User: The target is a WXG100 family type VII secretion target from Priestia: MNLLSLNPEELENAASILKKEASSLQNLRQDFKTLFDQEHSWKTSSRKEFNETALTFLKTIDTKVDEVNEKSTYLKNLAEQARLAQAKEKLKQEQT
The starting minibinder is: QERLRRFEERLREIRASPSNREFLRRMLTFLREMQEDLDRIRARIILYADDDGELERYDRQVERTFDQFERMMRLAMAELDQ

This is the structural model for those sequences.
């Protein structure tokens, strides 16, 4: 990885977009849970299987939200590292 | 995508009460919106993937998510079809 060749602004923009999309996915997850909690007309054994699958699905979405936020944080940290390395290299070159 | 089209077609064919039909319709709206969000996330992952495997893992996880939702749709449609 060459920090001197990265574009920090592009990385920060991508991180911002990913954070926004993770929030959107979280909101959709909550909308689904609200819908899921409201459905009560069906009480057969198939509802038990539906409920178990829905809980697994919600957990899967929560994991994806976390992973997208982690990618966002990773890109943001990489941008900061690139800015510091580029500033240090620029100062070093000015001294020579 | 193809899954959404199949479920939309199936929803037109089944006979359900107005409230149950609305519940199923909301599930399909949720599926469409989730697909759109996951596609937008994918567009960023493909540009900034750490390695070739990151996108493959993302796609596998998304496929598993849709498989779980399809199972929920199948159970709901089978139960609520009059």
């Amino acid at each position: 990885m060459n920090l001197l060749s990265l574009n920090p602004e592009e990385l920060e923009n991508a991180a911002s977009i990913l954070k926004k999309e993770a929030s959107s996915l979280q909101n959709l997850r909550q909308d689904f849970k609200t819908l899921f909690d409201q459905e009560h007309s069906w009480k057969t054994s198939s509802r038990k299987e539906f409920n178990e699958t829905a809980l697994t699905f919600l957990k899967t979405i929560d994991t994806k939200v976390d992973e997208v936020n982690e990618k966002s944080t990773y890109l943001k940290n990489l941008a900061e590292q690139a800015r510091l390395a580029q500033a240090k290299e620029k100062l070093k070159q000015e001294q020579t | 995508q193809e899954r959404l089209r199949r479920f939309e077609e199936r929803l037109r064919e089944i006979r359900a009460s107005p409230s149950n039909r609305e519940f199923l319709r909301r599930m399909l709206t949720f599926l469409r919106e989730m697909q759109e969000d996951l596609d937008r996330i994918r567009a960023r992952i493909i540009l900034y993937a750490d390695d070739d495997g990151e996108l493959e893992r993302y796609d596998r996880q998304v496929e598993r998510t849709f498989d779980q939702f399809e199972r929920m749709m199948r159970l709901a449609m089978a139960e609520l079809d009059q």
How does it sit?

Expert: Two helices lie along the target. Binder Phe30, Phe69 and Met72 meet an aromatic patch formed by target Phe32, Phe50 and Phe57. At one end, binder Tyr48 rests against target Leu11, Ala14 and Leu75; at the other, binder Glu79 hydrogen-bonds to target Thr44 and Ser46. All structures and outcomes here are predictions, not measurements. Each step swaps binder residues in the best design so far and is compared with it.

User: Binder Arg26 touches target Leu35, Glu33 meets Leu28, Gln68 meets Phe57 and Thr60, and Ala76 meets Trp42 and Phe50. What would you expect from R26K+E33R+Q68F+A76L?

Expert: Expect roughly unchanged binding, so the start stays. Binder Arg33 pairs with target Asp31, and Phe68 spreads over target Thr53, Thr56, Phe57 and Thr60. Lost contacts elsewhere may offset these gains.

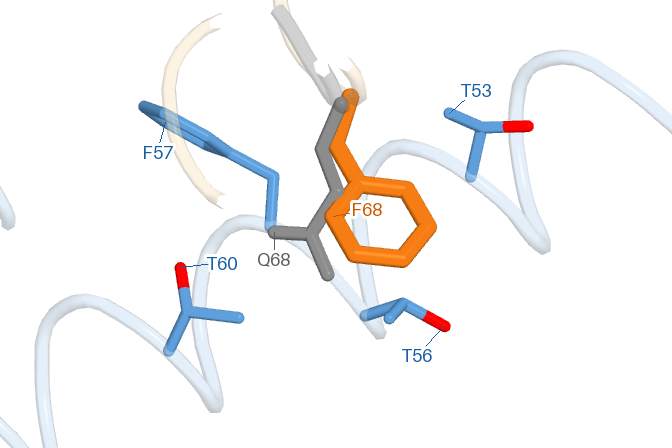
Q68F beside target Thr53, Thr56, Phe57 and Thr60, with the old side chain gray, the new one orange and target residues blue. Each close-up shows one of several predicted models, with close polar atoms joined by dashes; a bond that most other predictions lack is treated as absent in the text.

User: Binder Glu33 touches target Leu28 and Tyr58 touches Lys64, while Tyr48 and Glu79 hold the ends. Any binding penalty from E33D+Y48F+Y58F+E79D?

Expert: None predicted, and no bonus either. Binder Phe48 keeps the tyrosine's contacts and Asp79 keeps the hydrogen bonds, suggesting that both tyrosine hydroxyls are dispensable.

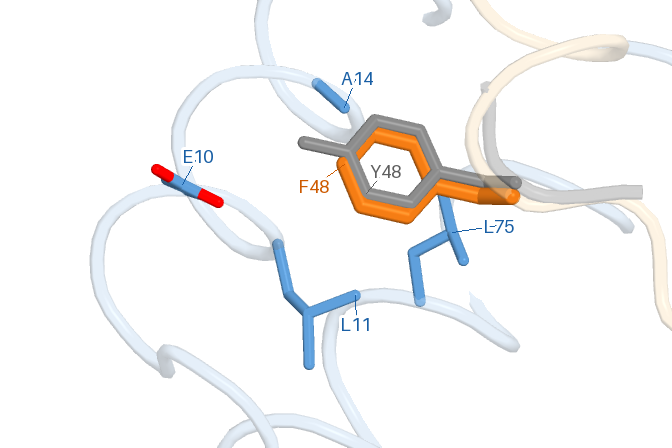
Y48F beside target Glu10, Leu11, Ala14 and Leu75.

User: Binder Arg44 lies on target Ile17 and Leu18, Phe69 on Phe32 and Phe57, Arg71 on Glu49 and Thr53, and Leu75 on Glu49 and Phe50. What's the verdict on R44Y+F69D+R71K+L75V?

Expert: Unfavorable, with much weaker predicted binding. Binder Tyr44 adds target Ala14, but Lys71 and Val75 make no lasting contact. Binder Asp69 puts a charge against target Phe57, probably a costly place to lose water.

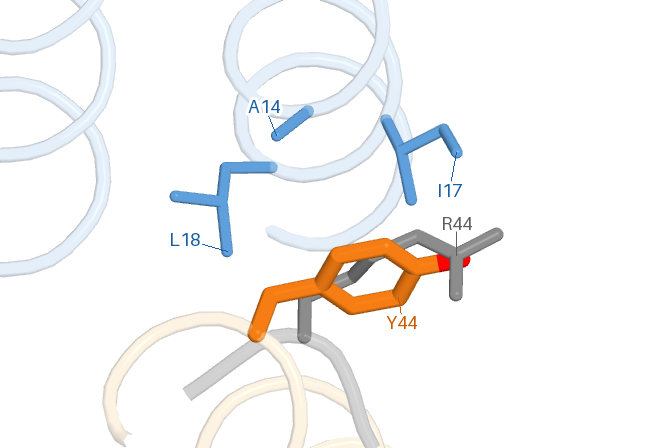
R44Y beside target Ala14, Ile17 and Leu18.

User: Binder Asn20 grazes target Glu39 and Ser41, Thr65 touches Phe57, and Tyr48 and Glu79 hold the ends. What would you expect from N20H+Y48M+T65I+E79I?

Expert: Expect far weaker binding, with no reliable placement on the target. Removing the ring at one end and the hydrogen-bonding acid at the other may loosen both.

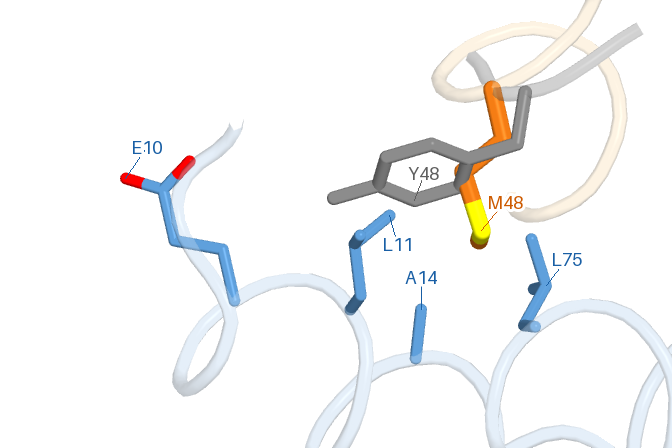
Y48M beside target Glu10, Leu11, Ala14 and Leu75.

User: Binder Met72 spans target Phe32, Phe50, Thr53, Ala54 and Phe57. Binder Thr65 and Gln68 also touch target Phe57, and binder Leu75 meets Glu49 and Phe50. Any penalty from T65A+Q68E+M72A+L75R?

Expert: None in the prediction, nor a gain. Binder Ala72 keeps only target Phe50 and Thr53, and Glu68 hardly engages. Compensation may come from binder Arg75 pairing with target Glu49, and binder Phe23 reaching target Phe36, Trp42 and Phe50.

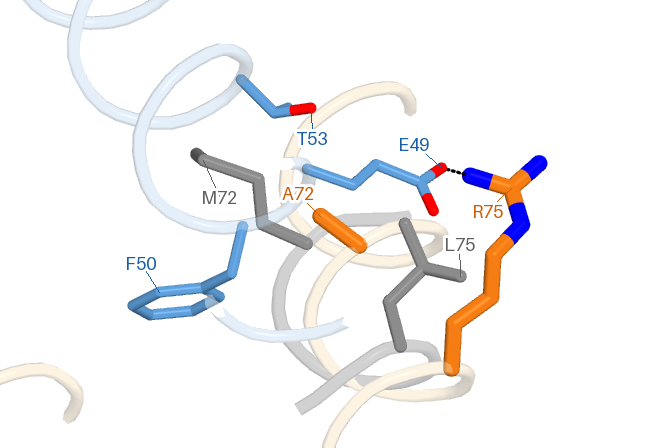
M72A and L75R near target Glu49, Phe50 and Thr53, with the old binder overlaid on the new pose.

User: Binder Asp37 hydrogen-bonds to target Ser24 but sits near the like-charged Glu21. Binder Thr65, Met72 and Leu75 line the aromatic patch. Your verdict on D37R+T65A+M72A+L75I?

Expert: Neutral; predicted binding is about the same. Binder Arg37 turns the repulsion into a salt bridge and Ile75 adds target Ser46, perhaps balancing the shorter reach of Ala72.

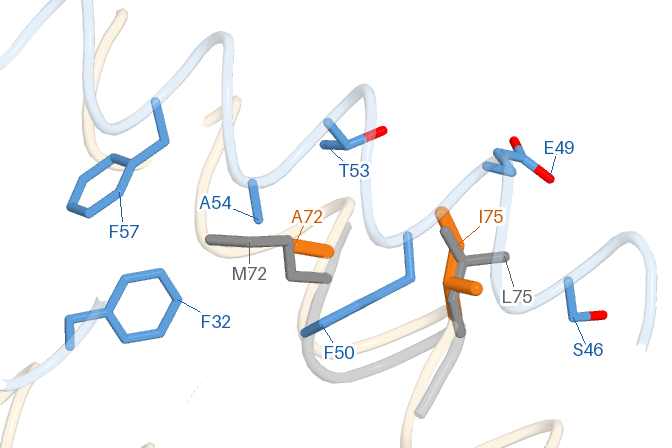
M72A and L75I near target Phe32, Ser46, Glu49, Phe50, Thr53, Ala54 and Phe57.

User: Binder Arg44 covers target Ile17 and Leu18, Arg71 pairs with Glu49, and Met72 and Leu75 share Phe50. What would you expect from R44I+R71E+M72Q+L75I?

Expert: Expect little change in binding. Binder Ile44 adds target Ala14, Gln72 keeps target Phe50 and Thr53, and Glu71 and Ile75 largely disengage. The salt bridge to target Glu49 seems optional.

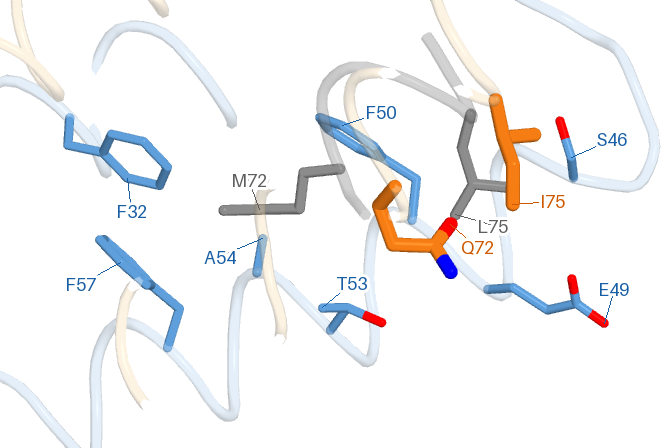
M72Q and L75I near target Phe32, Ser46, Glu49, Phe50, Thr53, Ala54 and Phe57.

User: Binder Phe30 touches target Leu28, Phe32 and Phe57, Asp37 meets Ser24, Tyr58 meets Lys64, and Met72 spans the patch. Any penalty from F30I+D37R+Y58K+M72A?

Expert: No predicted penalty, and no benefit. Binder Ile30 trades target Phe57 for Asp31, while binder Arg37 and Lys58 pair with target Glu21 and Glu67. Binder Phe23 again reaches target Phe50, possibly covering for the smaller Ala72.

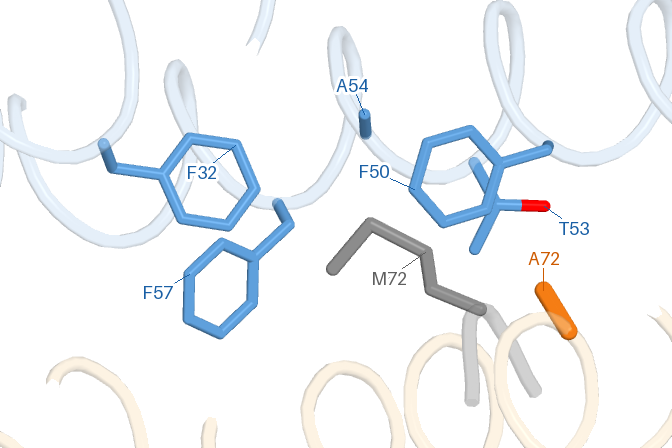
M72A beside target Phe32, Phe50, Thr53, Ala54 and Phe57.

User: Binder Phe23 touches target Leu35 and Glu39, Arg44 covers Ile17 and Leu18, and Arg40 and Arg71 pair with Glu21 and Glu49. What's the verdict on F23N+R40H+R44I+R71L?

Expert: Unfavorable: modelled binding falls sharply, and the binder shifts. Its His40 hydrogen-bonds to target Glu21, but its Asn23 and Leu71 hardly engage. R44I and losing Arg71 were tolerated earlier, which casts suspicion on the changes at 23 and 40.

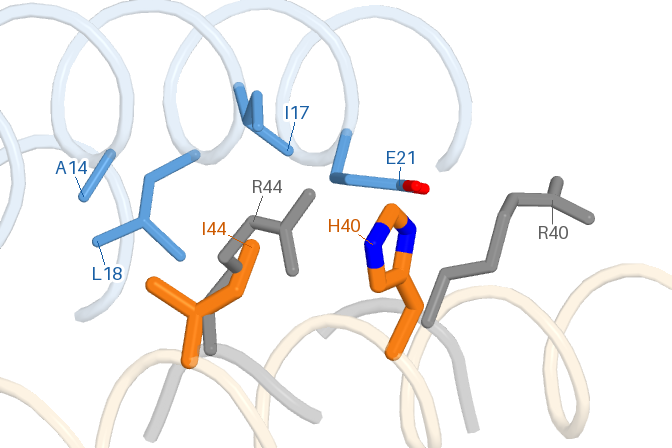
R44I and R40H beside target Ala14, Ile17, Leu18 and Glu21.

User: Binder Gln68 hydrogen-bonds to target Thr60, Leu75 meets Glu49 and Phe50, and Tyr48 and Glu79 hold the ends. What would you expect from Y48L+Q68H+L75S+E79D?

Expert: Expect much weaker binding, with no dependable pose. Both designs lacking a ring at binder position 48 fare badly, so its flat surface may matter, though neither isolates that swap.

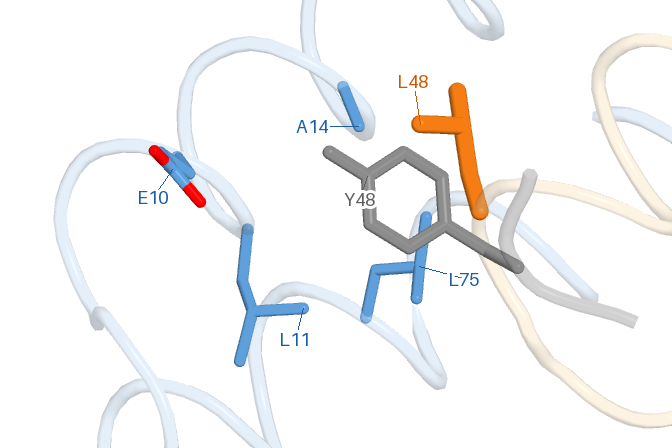
Y48L beside target Glu10, Leu11, Ala14 and Leu75.

User: Binder Asn20 skims target Glu39 and Ser41, Arg44 covers Ile17 and Leu18, and Phe69 and Met72 share Phe32 and Phe57. Any penalty from N20R+R44V+F69M+M72A?

Expert: None; it's a predicted bonus, and this becomes the best design so far. Binder Met69 takes over Met72's partners: target Phe32, Phe50, Thr53, Ala54 and Phe57. Binder Arg20 and Phe23 reach target Trp42, and Val44 adds target Ala14. Ala72 plausibly makes room for the flexible methionine, but the four swaps share the credit.

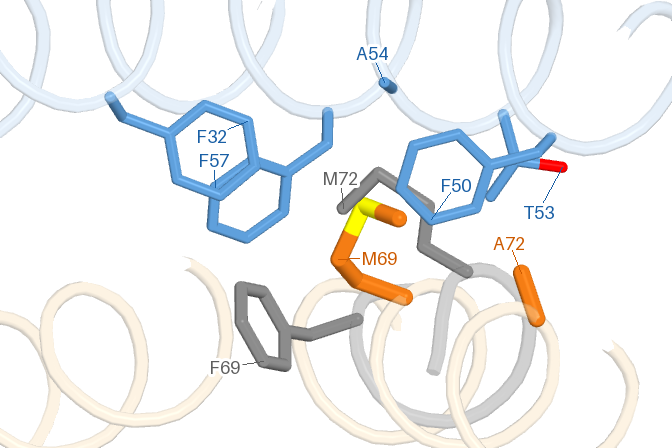
F69M and M72A beside target Phe32, Phe50, Thr53, Ala54 and Phe57.

User: In this design, binder Phe30 and Met69 meet target Phe32, Leu38 touches Leu25 and Lys64, and Ile41 touches Leu18, Glu21 and Val68. Your verdict on F30N+L38D+I41Y+M69K?

Expert: Unfavorable, with far weaker predicted binding and no trustworthy pose. Three nonpolar side chains become polar or charged, which probably suits this greasy surface poorly.

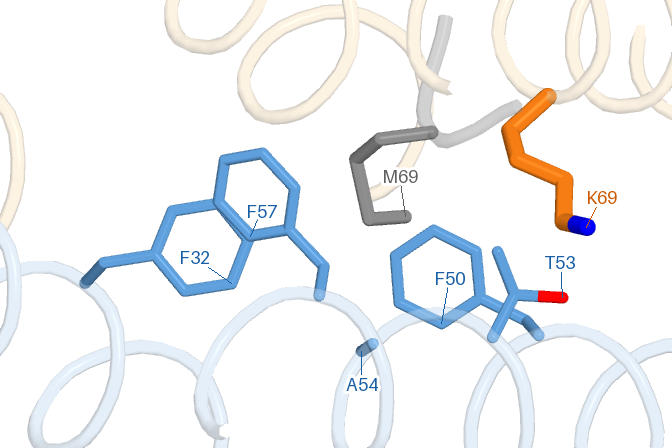
M69K near target Phe32, Phe50, Thr53, Ala54 and Phe57, with the variant overlaid on the earlier pose.

User: Binder Arg20 touches target Trp42, Glu54 pairs with Lys71, Gln61 hydrogen-bonds to Lys64, and Phe66 meets Phe57 and Ile61. What would you expect from R20L+E54Q+Q61N+F66V?

Expert: Expect a large drop in binding. The pose moves; binder Leu20 keeps target Trp42, but Val66 loses target Ile61. Both bonds to the target lysines vanish, so weaker polar links and thinner packing may combine.

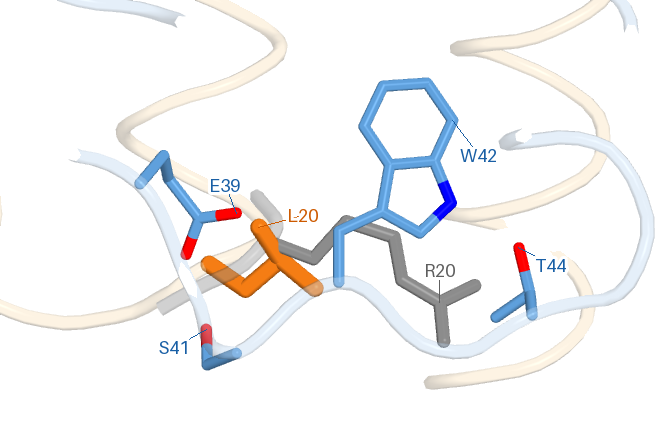
R20L near target Glu39, Ser41, Trp42 and Thr44.

User: Binder Arg40 pairs with target Glu21, Ala49 brushes Lys71, Phe66 meets Phe57 and Ile61, and Ala72 touches Thr53. Any penalty from R40Q+A49I+F66R+A72S?

Expert: Yes, a large predicted penalty. Binder Ile49 gains target Lys71, Tyr74 and Leu75, but binder Tyr48 loses its backbone hydrogen bond and Gln40 forms no salt bridge. Binder Arg66 brings charge to target Phe57 and drops Ile61, one plausible cause.

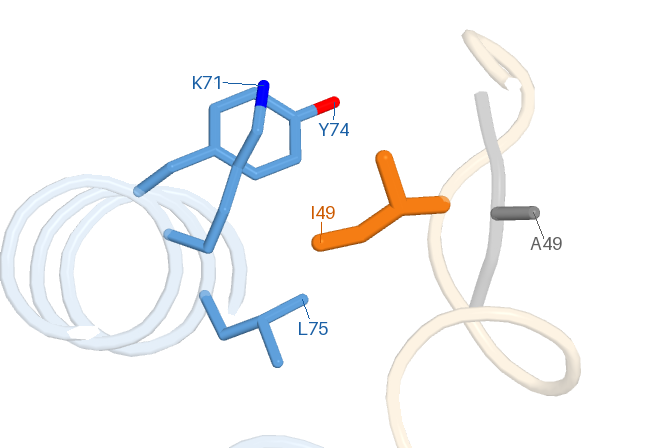
A49I beside target Lys71, Tyr74 and Leu75.

User: Binder Arg20 and Phe23 share target Trp42, Met34 reaches from Leu25 across to Phe57 and Ile61, and Val44 covers Ala14, Ile17 and Leu18. What's the verdict on R20L+F23I+M34L+V44S?

Expert: Unfavorable: predicted binding is much weaker, and the placement is uncertain. Branched Leu34 may lack methionine's reach, while Ile23 and Ser44 offer less nonpolar surface.

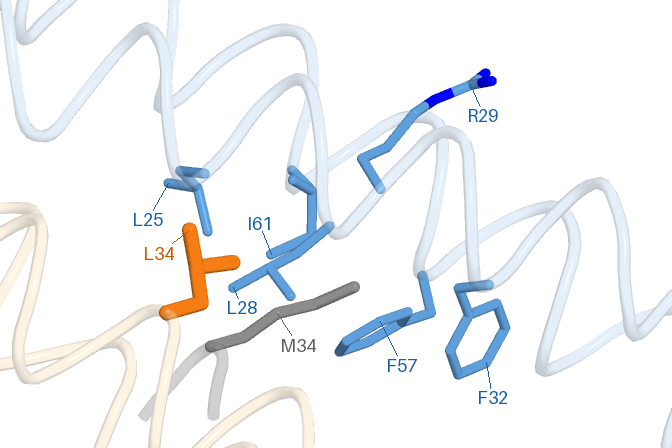
M34L near target Leu25, Leu28, Arg29, Phe32, Phe57 and Ile61, with the variant overlaid on the earlier pose.

User: Binder Arg20 touches target Trp42, Phe23 spans Leu35, Phe36, Glu39, Trp42 and Phe50, Glu33 meets Leu28, and Asp50 pairs with Lys71. What would you expect from R20T+F23R+E33M+D50W?

Expert: Expect roughly unchanged binding, so the best design so far stays. Binder Arg23 pairs with target Glu39, Thr20 hydrogen-bonds to target Glu39 and Ser41, and Trp50 reaches target Met1 and Tyr74. These links may stand in for the lost ring.

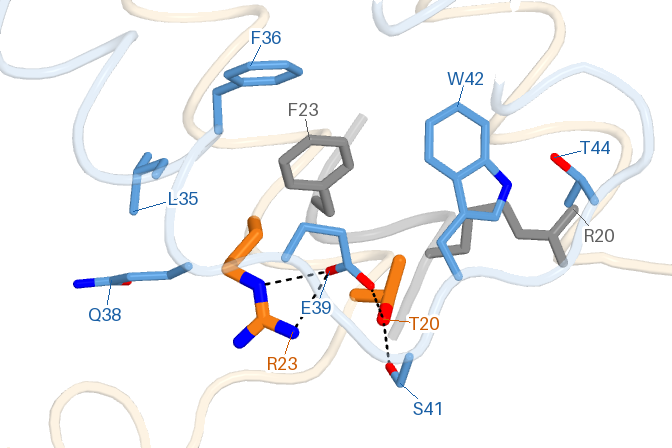
F23R and R20T near target Leu35, Phe36, Gln38, Glu39, Ser41, Trp42 and Thr44.

User: Binder Phe30 touches target Leu28, Asp31, Phe32 and Leu35, Glu33 meets Leu28, Arg40 pairs with Glu21, and Thr65 meets Phe57 and Thr60. Any penalty from F30I+E33R+R40V+T65A?

Expert: None; predicted binding improves, making this the best design so far. Binder Ile30 loses target Leu35 and Val40 gives up the salt bridge, while binder Leu31 gains target Phe32. Smaller side chains may let the helices settle better, but the contacts don't clearly explain the gain.

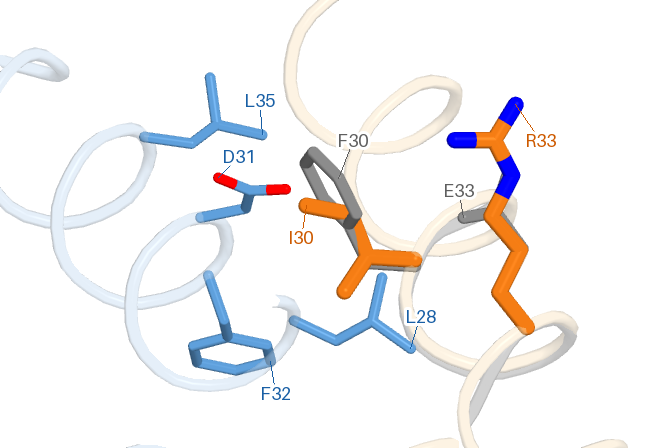
F30I and E33R beside target Leu28, Asp31, Phe32 and Leu35.

User: Now binder Arg26 touches target Leu35, Val44 meets Leu18, Ala49 brushes Lys71, and Glu79 hydrogen-bonds to Thr44, Ser45 and Ser46. Your verdict on R26P+V44L+A49N+E79D?

Expert: Unfavorable, with weaker predicted binding. Binder Leu44 adds target Ile17, but Asp79 bonds only to target Ser46, and both salt bridges to target Lys71 disappear. Pro26 may also strain the binder's helix. E79D was tolerated earlier, so it can't simply take the blame.

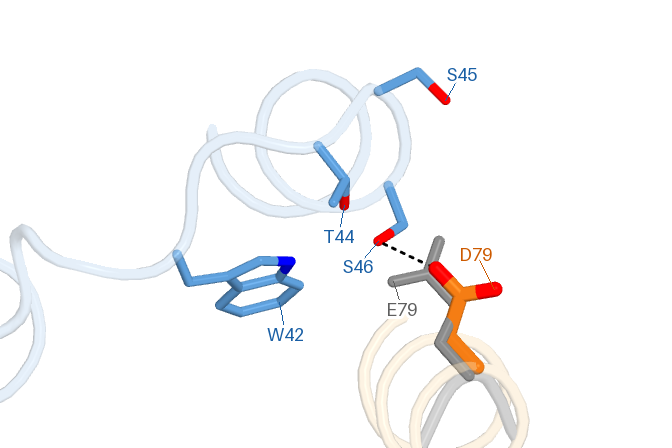
E79D near target Trp42, Thr44, Ser45 and Ser46.

User: Which design is best overall?

Expert: The one carrying N20R+R44V+F69M+M72A and then F30I+E33R+R40V+T65A. It is predicted to bind better than the start, with a confidently modelled interface: QERLRRFEERLREIRASPSRREFLRRMLTILRRMQEDLDVIRAVIILYADDDGELERYDRQVERAFDQMERAMRLAMAELDQ

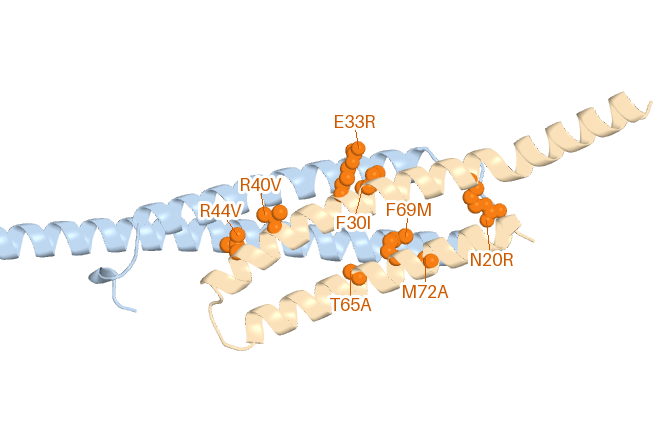
The final complex, with the target pale blue, the binder pale orange and side chains that differ from the start as orange spheres.

User: What does this target want from a binder?

Expert: The predictions favor nonpolar coverage of target Phe32, Phe50 and Phe57: flexible methionines at binder 34 and 69, phenylalanine at 66 and a small neighbor at 72. Hydrophobic residues at binder 30, 38 and 41 extend that coverage toward target Leu28, Leu25 and Leu18.

At the ends, they favor an aromatic ring at binder 48 and an acid at 79 for the target's Thr44 to Ser46 stretch. Binder Phe23 suits the area around target Trp42, though arginine is tolerated alongside other swaps. Binder Glu54 and Gln61 supply polar partners for target Lys71 and Lys64.

They disfavor charge at binder 66 or 69, polar replacements along the hydrophobic strip and, possibly, proline within a helix. Extra salt bridges at the edges bring no clear predicted gain. Since every step combines swaps, each single-position preference remains an inference.